The binder covers the C-terminal end of the minor curlin subunit from Hephaestia, a surface made of two β-strands and the short, glycine-rich turn between them. The binder's first strand runs along one of these target strands and its sixth along the other, so backbone hydrogen bonds frame the interface.

Target sequence: MKRLCFFTGLALPVAAATATSASAQSVAIDQTGTANAATIAQDDPDKKLLASMMGDGNDLRVRQTGAAADLTALSDGAGNVLDAVQAGDPGGANIAIVSQSGVANTATVQQIAASGAANELTLLQDGNDNSASLSQHGAGNHLDVSQLGDTNDAAIAQTGYDLGLIINQSGGAAIAVTQTGF

Starting minibinder sequence: MKKIEFKSEFLPTSLIISDEYEEEIEEFYKSLLKEEKVAEVIYEPDYEDKEYTFYIKLKNGKYIKLIIKLLSNKNSLRINIHQFKDLEDFLNS

Here is the predicted structure of the unmutated complex.
């Protein structure tokens, strides 16, 4: 049976894992500042969320279902938005680290695991008005994206097995990458 | 089949990379030479290190340095894309 854990609202550092799963479900959220918001949904088992939101008006939306999931989300600034979905086959796993520093950075992350090795994703947005839409479908995929400065735009999709991609952007560059295999 | 599509405000051409990636990168270079928004492309392949560098001057006055490197895992790539508004910064990159 799946249980969903919902946490919505302002500014309480609260471990929403009070949904009482003994099966390694955990939520740790630390919020400092004003008008920061986190919306969290997790099912059982093997769901982990660590979030730190500092500053003003930052928004975090997380859904972790099916596959094992581990998300670290760090936001430091104003108006940064992360929408993350980690889902897929219970025999798979999704791991993500997202760091947003600055103003109005936007990230959409989707990891849909097949059974097998974990998908791994790291996103760094350091500056203003950077946008990333990142997706992984499969198993054992590795994606590392760095956006430095302002107005960089990345749309990256991996579909397959054991794919690897490292993207480094600066200067307001825009890139779209679709990687498929196996 | 592996597929990489590059999309910038000024580079609407996509790149498909598979097990024969060198041919696909060469086709990408040819497509850049035909791209209406591109003023000049200098292409510097390093076949030994599997690193393919593009120096792109756009007609709108911007410059792009694009580096595609095949990592030791054939399923893995590193892509560096840097946009410059100033020729001096571009030449020193």
């Amino acid at each position: 049976m799946k249980r969903l854990c919902f946490f919505t609202g302002l500014a309480l550092p609260v471990a929403a894992a009070t949904a009482t799963s003994a099966s390694a479900q955990s939520v740790a959220i630390d919020q400092t500042g004003t008008a920061n918001a986190a919306t969290i949904a997790q099912d059982d088992p093997d769901k982990k969320l660590l979030a730190s939101m500092m500053g003003d008006g930052n928004d975090l939306r997380v859904r972790q279902t099916g596959a094992a999931a581990d998300l670290t989300a760090l936001s430091d600034g104003a108006g940064n938005v992360l929408d993350a979905v980690q889902a897929g086959d219970p025999g798979g796993a999704n791991i993500a680290i997202v760091s947003q520093s600055g103003v109005a950075n936007t990230a959409t992350v989707q990891q849909i695991a097949a059974s097998g090795a974990a998908n791994e994703l790291t996103l760094l947005q350091d500056g203003n008005d950077n946008s990333a839409s990142l997706s992984q479908h499969g198993a054992g995929n590795h994606l590392d994206v760095s956006q430095l400065g302002d107005t960089n735009d990345a749309a990256i999709a991996q579909t397959g097995y054991d794919l690897g991609l490292i993207i480094n952007q600066s200067g307001g560059a825009a890139i779209a990458v679709t990687q498929t295999g196996f | 089949m592996k597929k990489i599509e590059f999309k910038s405000e000024f580079l609407p051409t996509s790149l498909i990379i598979s097990d024969e990636y060198e041919e696909e990168i060469e086709e990408f270079y040819k497509s850049l030479l035909k791209e209406e928004k591109v003023a000049e492309v200098i292409y510097e392949p390093d076949y030994e290190d599997k690193e393919y560098t593009f120096y792109i001057k756009l007609k709108n006055g911007k410059y792009i340095k694009l580096i595609i490197k095949l990592l030791s895992n054939k399923n893995s790539l590193r892509i560096n894309i840097h946009q410059f508004k100033d020729l001096e910064d571009f030449l020193n990159s």

All structures and outcomes described here are computed predictions, and none has been checked by experiment. Each candidate is built on, and compared with, the working design, meaning the best so far. Residues numbered 1–93 are the binder's, and all higher numbers are the target's.

The first candidate combines K2R, E5R and I81M. Binder Lys2 rests on target Leu163 and Gly181, Glu5 grazes Ala176–Thr178, and Ile81 lies against Gln169, Ala173 and Ile175. The predicted effect on binding is unfavorable. Arg2 keeps the lysine's contacts and Arg5 pairs with the Thr178 backbone, but Met81 loses Gln169. Flexible methionine may fit less snugly than branched isoleucine, although the substitutions cannot be separated.

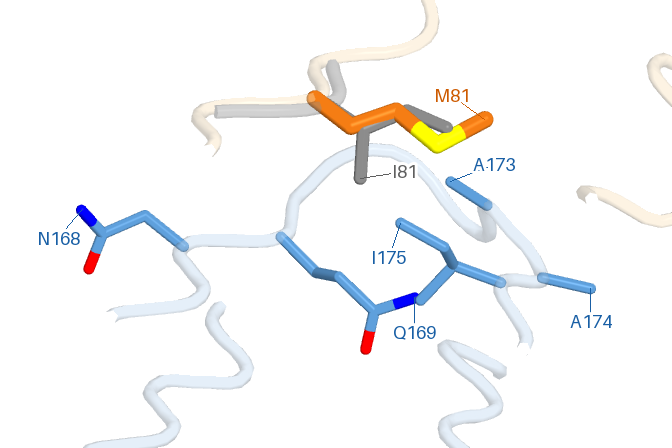
I81M beside target Gln169, Ala173 and Ile175, with the old side chain gray, the new one orange and target residues blue. Throughout, dashed lines are the polar contacts of just the one model drawn; some don't hold up in repeat predictions, and the text doesn't count them.

The next candidate carries K3R, I81V and Q83P. Lys3 skims Thr178–Thr180, Ile81 sits as before, and Gln83 pairs with the Ser170 backbone while lying over the Gly171–Ala173 turn. The binder is now predicted to bind far less readily, and no reliable complex emerges. Proline lacks the amide hydrogen used in strand pairing, and valine offers less nonpolar bulk, so either could contribute.

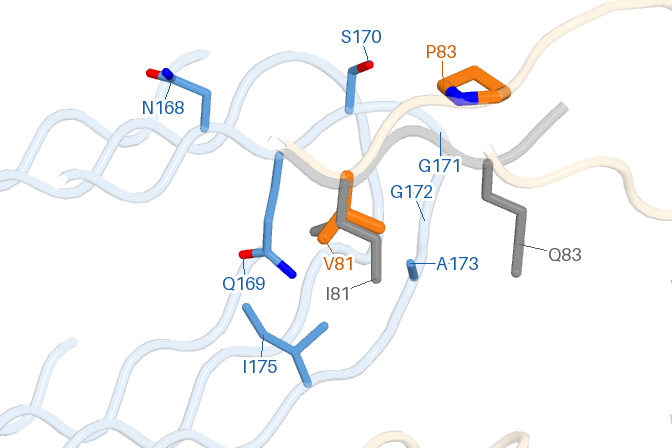
I81V and Q83P near target Asn168–Ala173 and Ile175.

I81S alone replaces the isoleucine facing Gln169, Ala173 and Ile175. Modelled binding is much looser, again without a dependable placement. A small polar side chain probably leaves this largely nonpolar patch unfilled, suggesting that backbone pairing is not enough here.

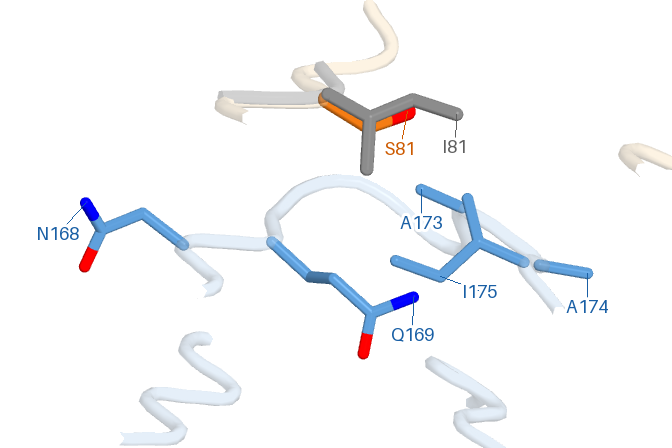
I81S with target Gln169, Ala173 and Ile175.

L77V, R78G and I79V alter the sixth strand together. Leu77 pairs with the backbone of Gly164 and Ile166, Arg78 leans on Ile166, and Ile79 contacts Leu165 and Ile167. The set appears unfavorable to predicted binding. Backbone pairing survives, but Gly78 scarcely reaches Ile166, Val79 loses Leu165, and Phe6 leaves Ile175. Shrinking neighboring side chains probably thins the packing, and glycine may also loosen the strand.

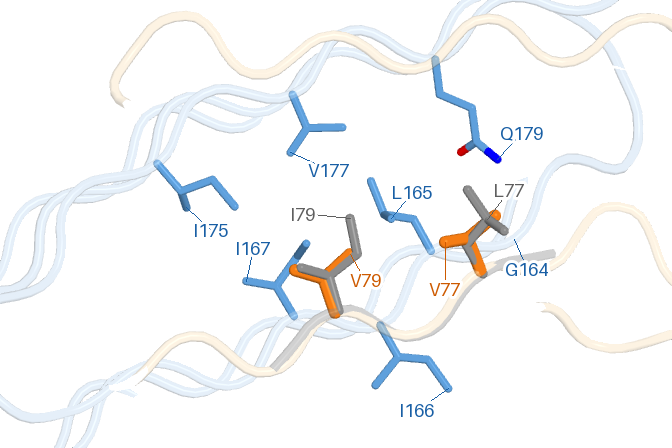
I79V and L77V along target Gly164–Ile167.

S8W, I79L and H82L follow. Ser8 only brushes Ala174, Ile79 meets Leu165 and Ile167, and His82 hydrogen-bonds to Ser170. Relative to the working design, they confer greatly diminished predicted binding, and the model cannot place the binder with confidence. Crowding by tryptophan, altered shape at 79 and loss of the histidine's hydrogen bond are all possible causes.

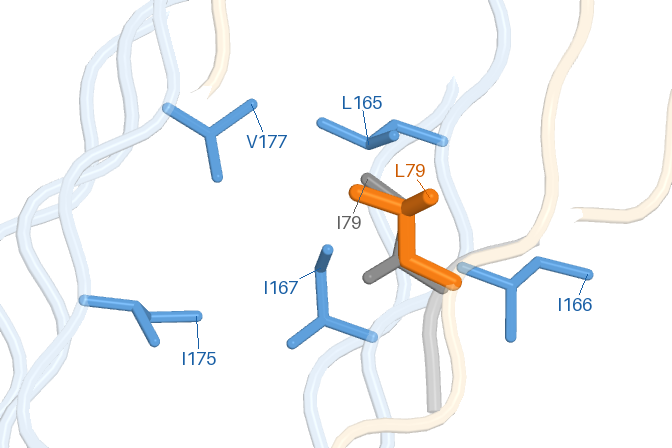
I79L near target Leu165, Ile167 and Ile175.

Q83I replaces the glutamine that covers the turn and hydrogen-bonds to the backbone of Gly171 and Gly172. Were the binder to adopt it, the expected result would be improved binding, and it is carried forward. Ile83 gives up those bonds but retains the Ser170 pairing and rests on Gly171 and Ala173. Elsewhere, Leu77 takes over Leu165 from Ile79, and Ile81 loses Ile175. A nonpolar, strand-favoring residue apparently suits this small-residue turn better than a flexible amide.

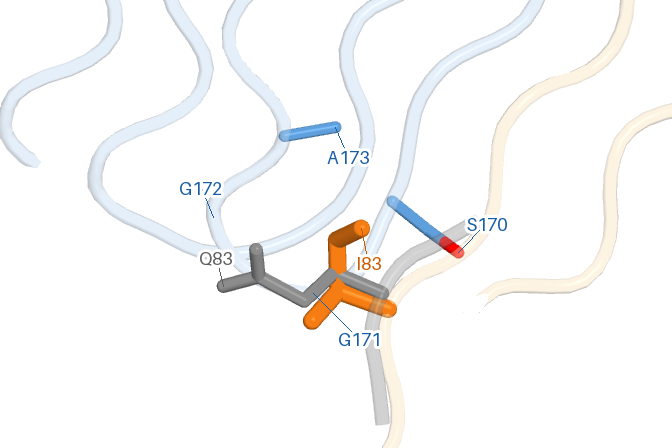
Q83I at target Ser170–Ala173.

The next candidate combines I4L, R78I and N80S. Ile4 touches Gln179, Arg78 lies on Ile166, and Asn80 both touches and hydrogen-bonds to Asn168. The computed effect on binding is neutral, and the set is not kept. Leu4 additionally reaches Val177, Ile78 stays on Ile166, and Ser80 retains the hydrogen bond with less packing. Lys2 and Ile79 gain contacts while Leu77 and Ile81 lose some, so the changes may cancel.

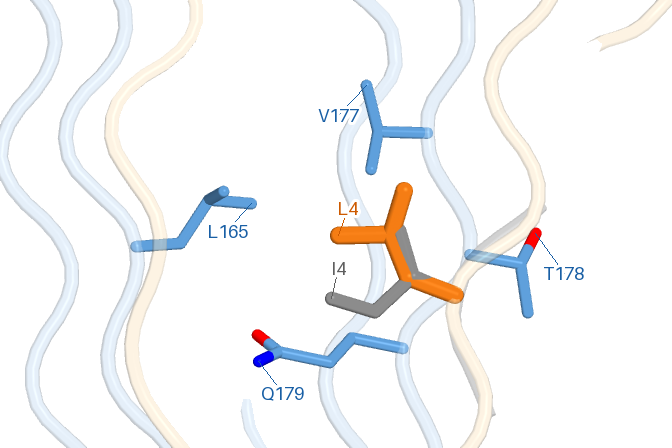
I4L beside target Val177 and Gln179.

E5D, F10L and N75Y come next. Glu5 pairs with the Thr178 backbone, Phe10 touches Ala173, and Asn75 rests on Leu163 while hydrogen-bonding to Asp162, Gly164 and Gln179. This binder is predicted to engage the target less readily. Asp5 keeps its pairing, but Leu10 makes no lasting contact. Tyr75 lies against His142, Asp144 and Ile166 and pairs with Leu165, while Ser76 and Leu77 lose Gly164. The bulky ring may pull this end of the strand out of register.

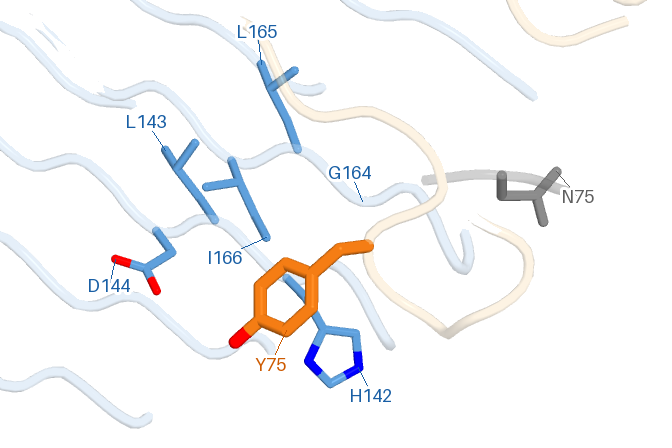
N75Y near target His142, Asp144 and Gly164–Ile166, with the old binder laid onto the new pose.

I4L and R78I are then combined with L77V. The original residues touch Gln179, Ile166 and Leu165, respectively. Modelled binding is tighter, and all three substitutions enter the working design. Leu4 adds Val177, Ile78 covers Ile166, and Val77 keeps its backbone pairing without touching Leu165. Ile81 regains Ile175 and Lys2 regains Leu163, although Asn75 loses Leu163 and Gln179. The β-branched residues may steady the strand, but each substitution has also appeared in a neutral or unfavorable set, so the credit belongs to the combination.

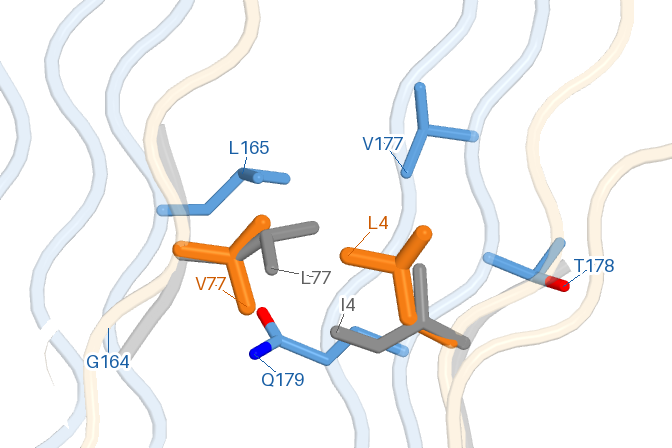
L77V and I4L near target Leu165, Val177 and Gln179.

V41A shortens a third-strand residue with no persistent target contact. It seems inconsequential for predicted binding and is not retained. Ala41 likewise stays clear of the target, and the loss of the Lys2 contact with Leu163 carries no evident cost.

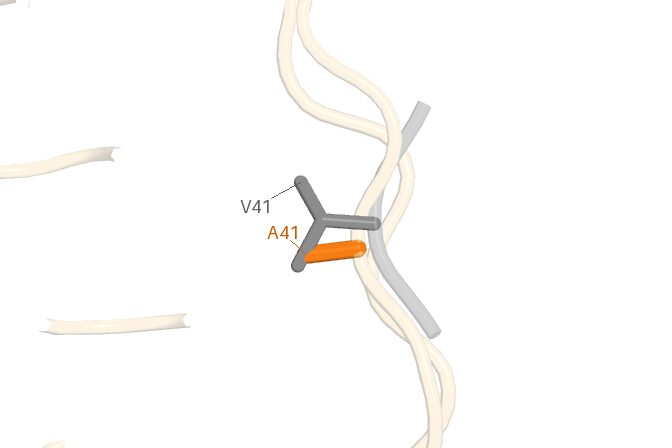
V41A, with no target residue close enough to draw.

M1R, S76G and I83V are tested together. Met1 grazes Thr180–Phe182, Ser76 rests on Gly164, and Ile83 covers Gly171 and Ala173. Against the working design, they confer sharply diminished computed binding. Arg1 and Val83 keep their predecessors' contacts and Gly76 largely loses Gly164, while Val77 gains Leu165 and Ser8 bonds to the Ala174 backbone. Glycine may loosen the strand, but these modest shifts hardly account for so large a drop.

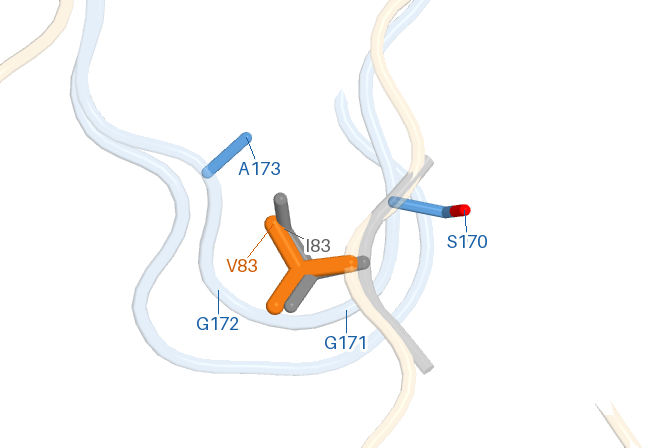
I83V beside target Gly171 and Ala173.

M1K changes only the methionine that skims Thr180–Phe182. The expected result is a large loss of binding. Lys1 is just as peripheral, Ser8 again bonds to Ala174, and Asn80 packs less against Asn168. The contacts do not explain the loss, but the result suggests that a positive side chain here may also have harmed the preceding candidate.

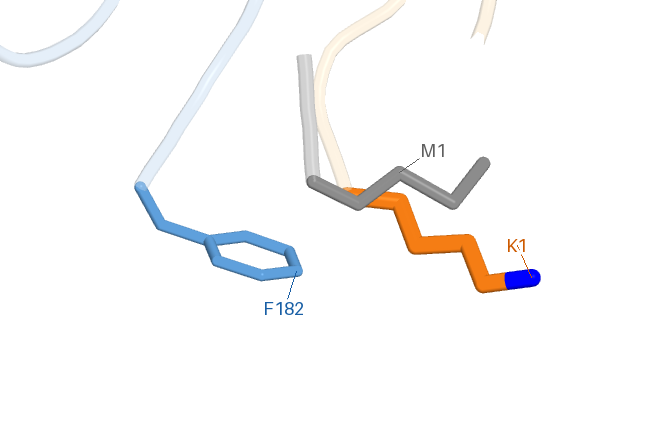
M1K near target Phe182.

Another candidate carries S14E, N80S and K85D. Ser14 and Lys85 sit in loops without sustained target contact, while Asn80 touches and hydrogen-bonds to Asn168. The predicted effect on binding is favorable, and the set is carried forward. Ser80 preserves the hydrogen bond with a smaller side chain, and Glu14 and Asp85 remain off the interface. Added negative charge might help indirectly, but the contacts offer no clear explanation.

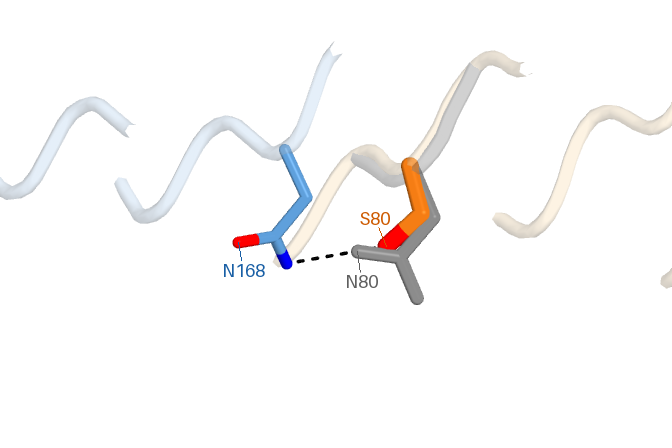
N80S opposite target Asn168.

K30E, S72E and K74P alter a helix position and two loop positions, none in steady contact with the target. The binder is predicted to bind about as before, so they are left out. The new residues also stay off the interface, and further negative charge evidently brings no automatic gain.

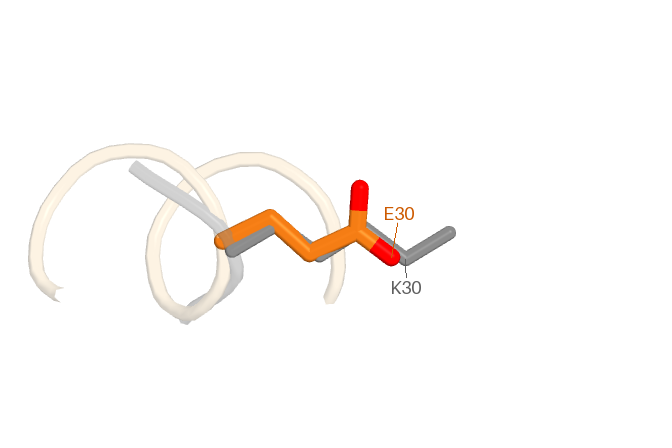
K30E, with no target residue within drawing range.

E23K, A39E and I64V fall in the first helix and the third and fifth strands, also away from the target. Modelled binding is far looser. None of the new residues engages the target, although Ile81 loses Gln169 and Ser8 bonds to Ala174. A disturbance of the binder's own fold is a possible cause, but it is not established.

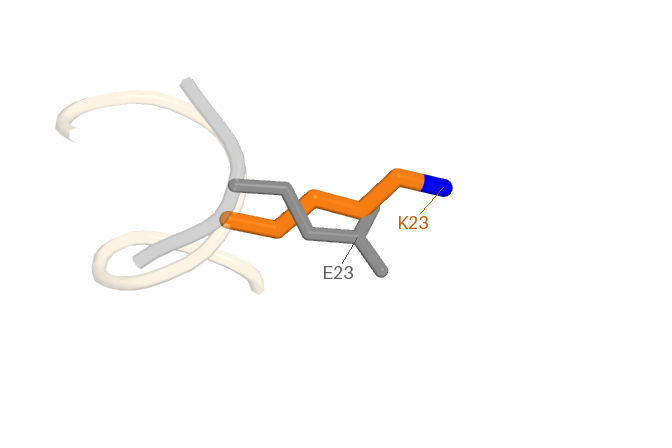
E23K, with no target residue near enough to show.

K2F, I78Q and H82D replace residues that touch Leu163, lie on Ile166 and hydrogen-bond to Ser170, respectively. Together they appear inconsequential for predicted binding and are not adopted. Each replacement keeps the corresponding interaction, and Asn75 recovers Leu163 and Gln179. These positions seem to accept varied chemistry that preserves the contact.

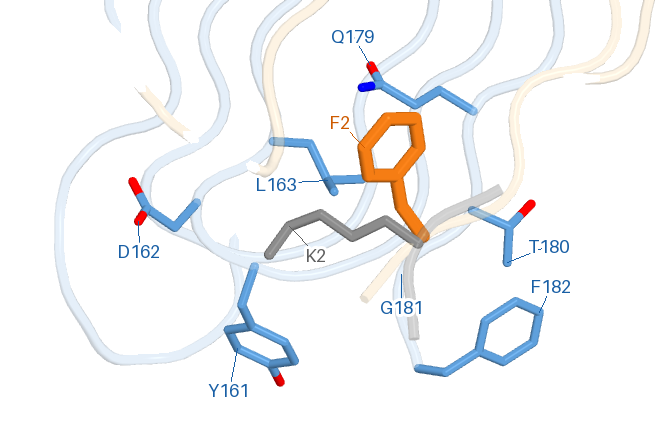
K2F near target Leu163 and Gln179–Phe182.

The best design overall carries I4L, S14E, L77V, R78I, N80S, Q83I and K85D. It is predicted to bind far better than the starting design, with a confidently modelled interface.

Final sequence: MKKLEFKSEFLPTELIISDEYEEEIEEFYKSLLKEEKVAEVIYEPDYEDKEYTFYIKLKNGKYIKLIIKLLSNKNSVIISIHIFDDLEDFLNS

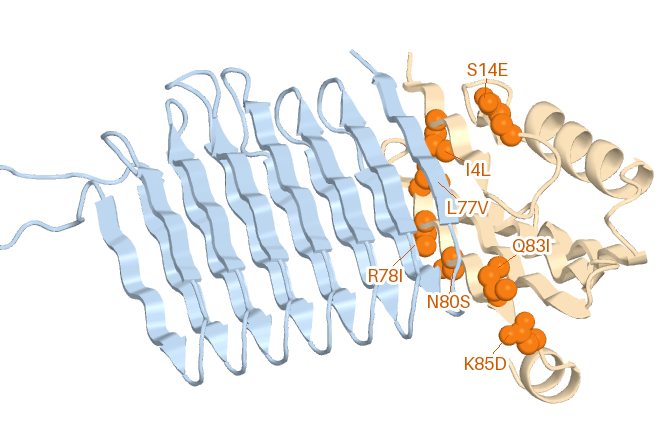
The final complex, with the target pale blue, the binder pale orange and side chains that differ from the start shown as orange spheres.

The predictions favor a binder that pairs with both target strands. Binder Lys3, Glu5, Lys7 and Glu9 bond to the backbone of target Thr180, Thr178, Ala176 and Ala174, while Asn75, Val77, Ile79, Ile81 and Ile83 follow Gly164–Ser170. Nonpolar side chains fill out this frame, with Leu4 on Val177 and Gln179, Phe6 on Ile175, Ile79 on Ile167, Ile81 on Gln169, Ala173 and Ile175, and Ile83 over the turn. The single substitutions most directly support isoleucine at 81 and 83.

The modelled interface also favors hydrogen-bonding side chains at 80 and 82, facing Asn168 and Ser170, and a side chain at 78 large enough to reach Ile166. The predictions argue against a small polar residue at 81 and a positive one at 1. On weaker evidence from combined substitutions, they also discourage glycine or proline in the sixth strand, a bulky ring at 75, and assuming that positions away from the interface can be changed freely.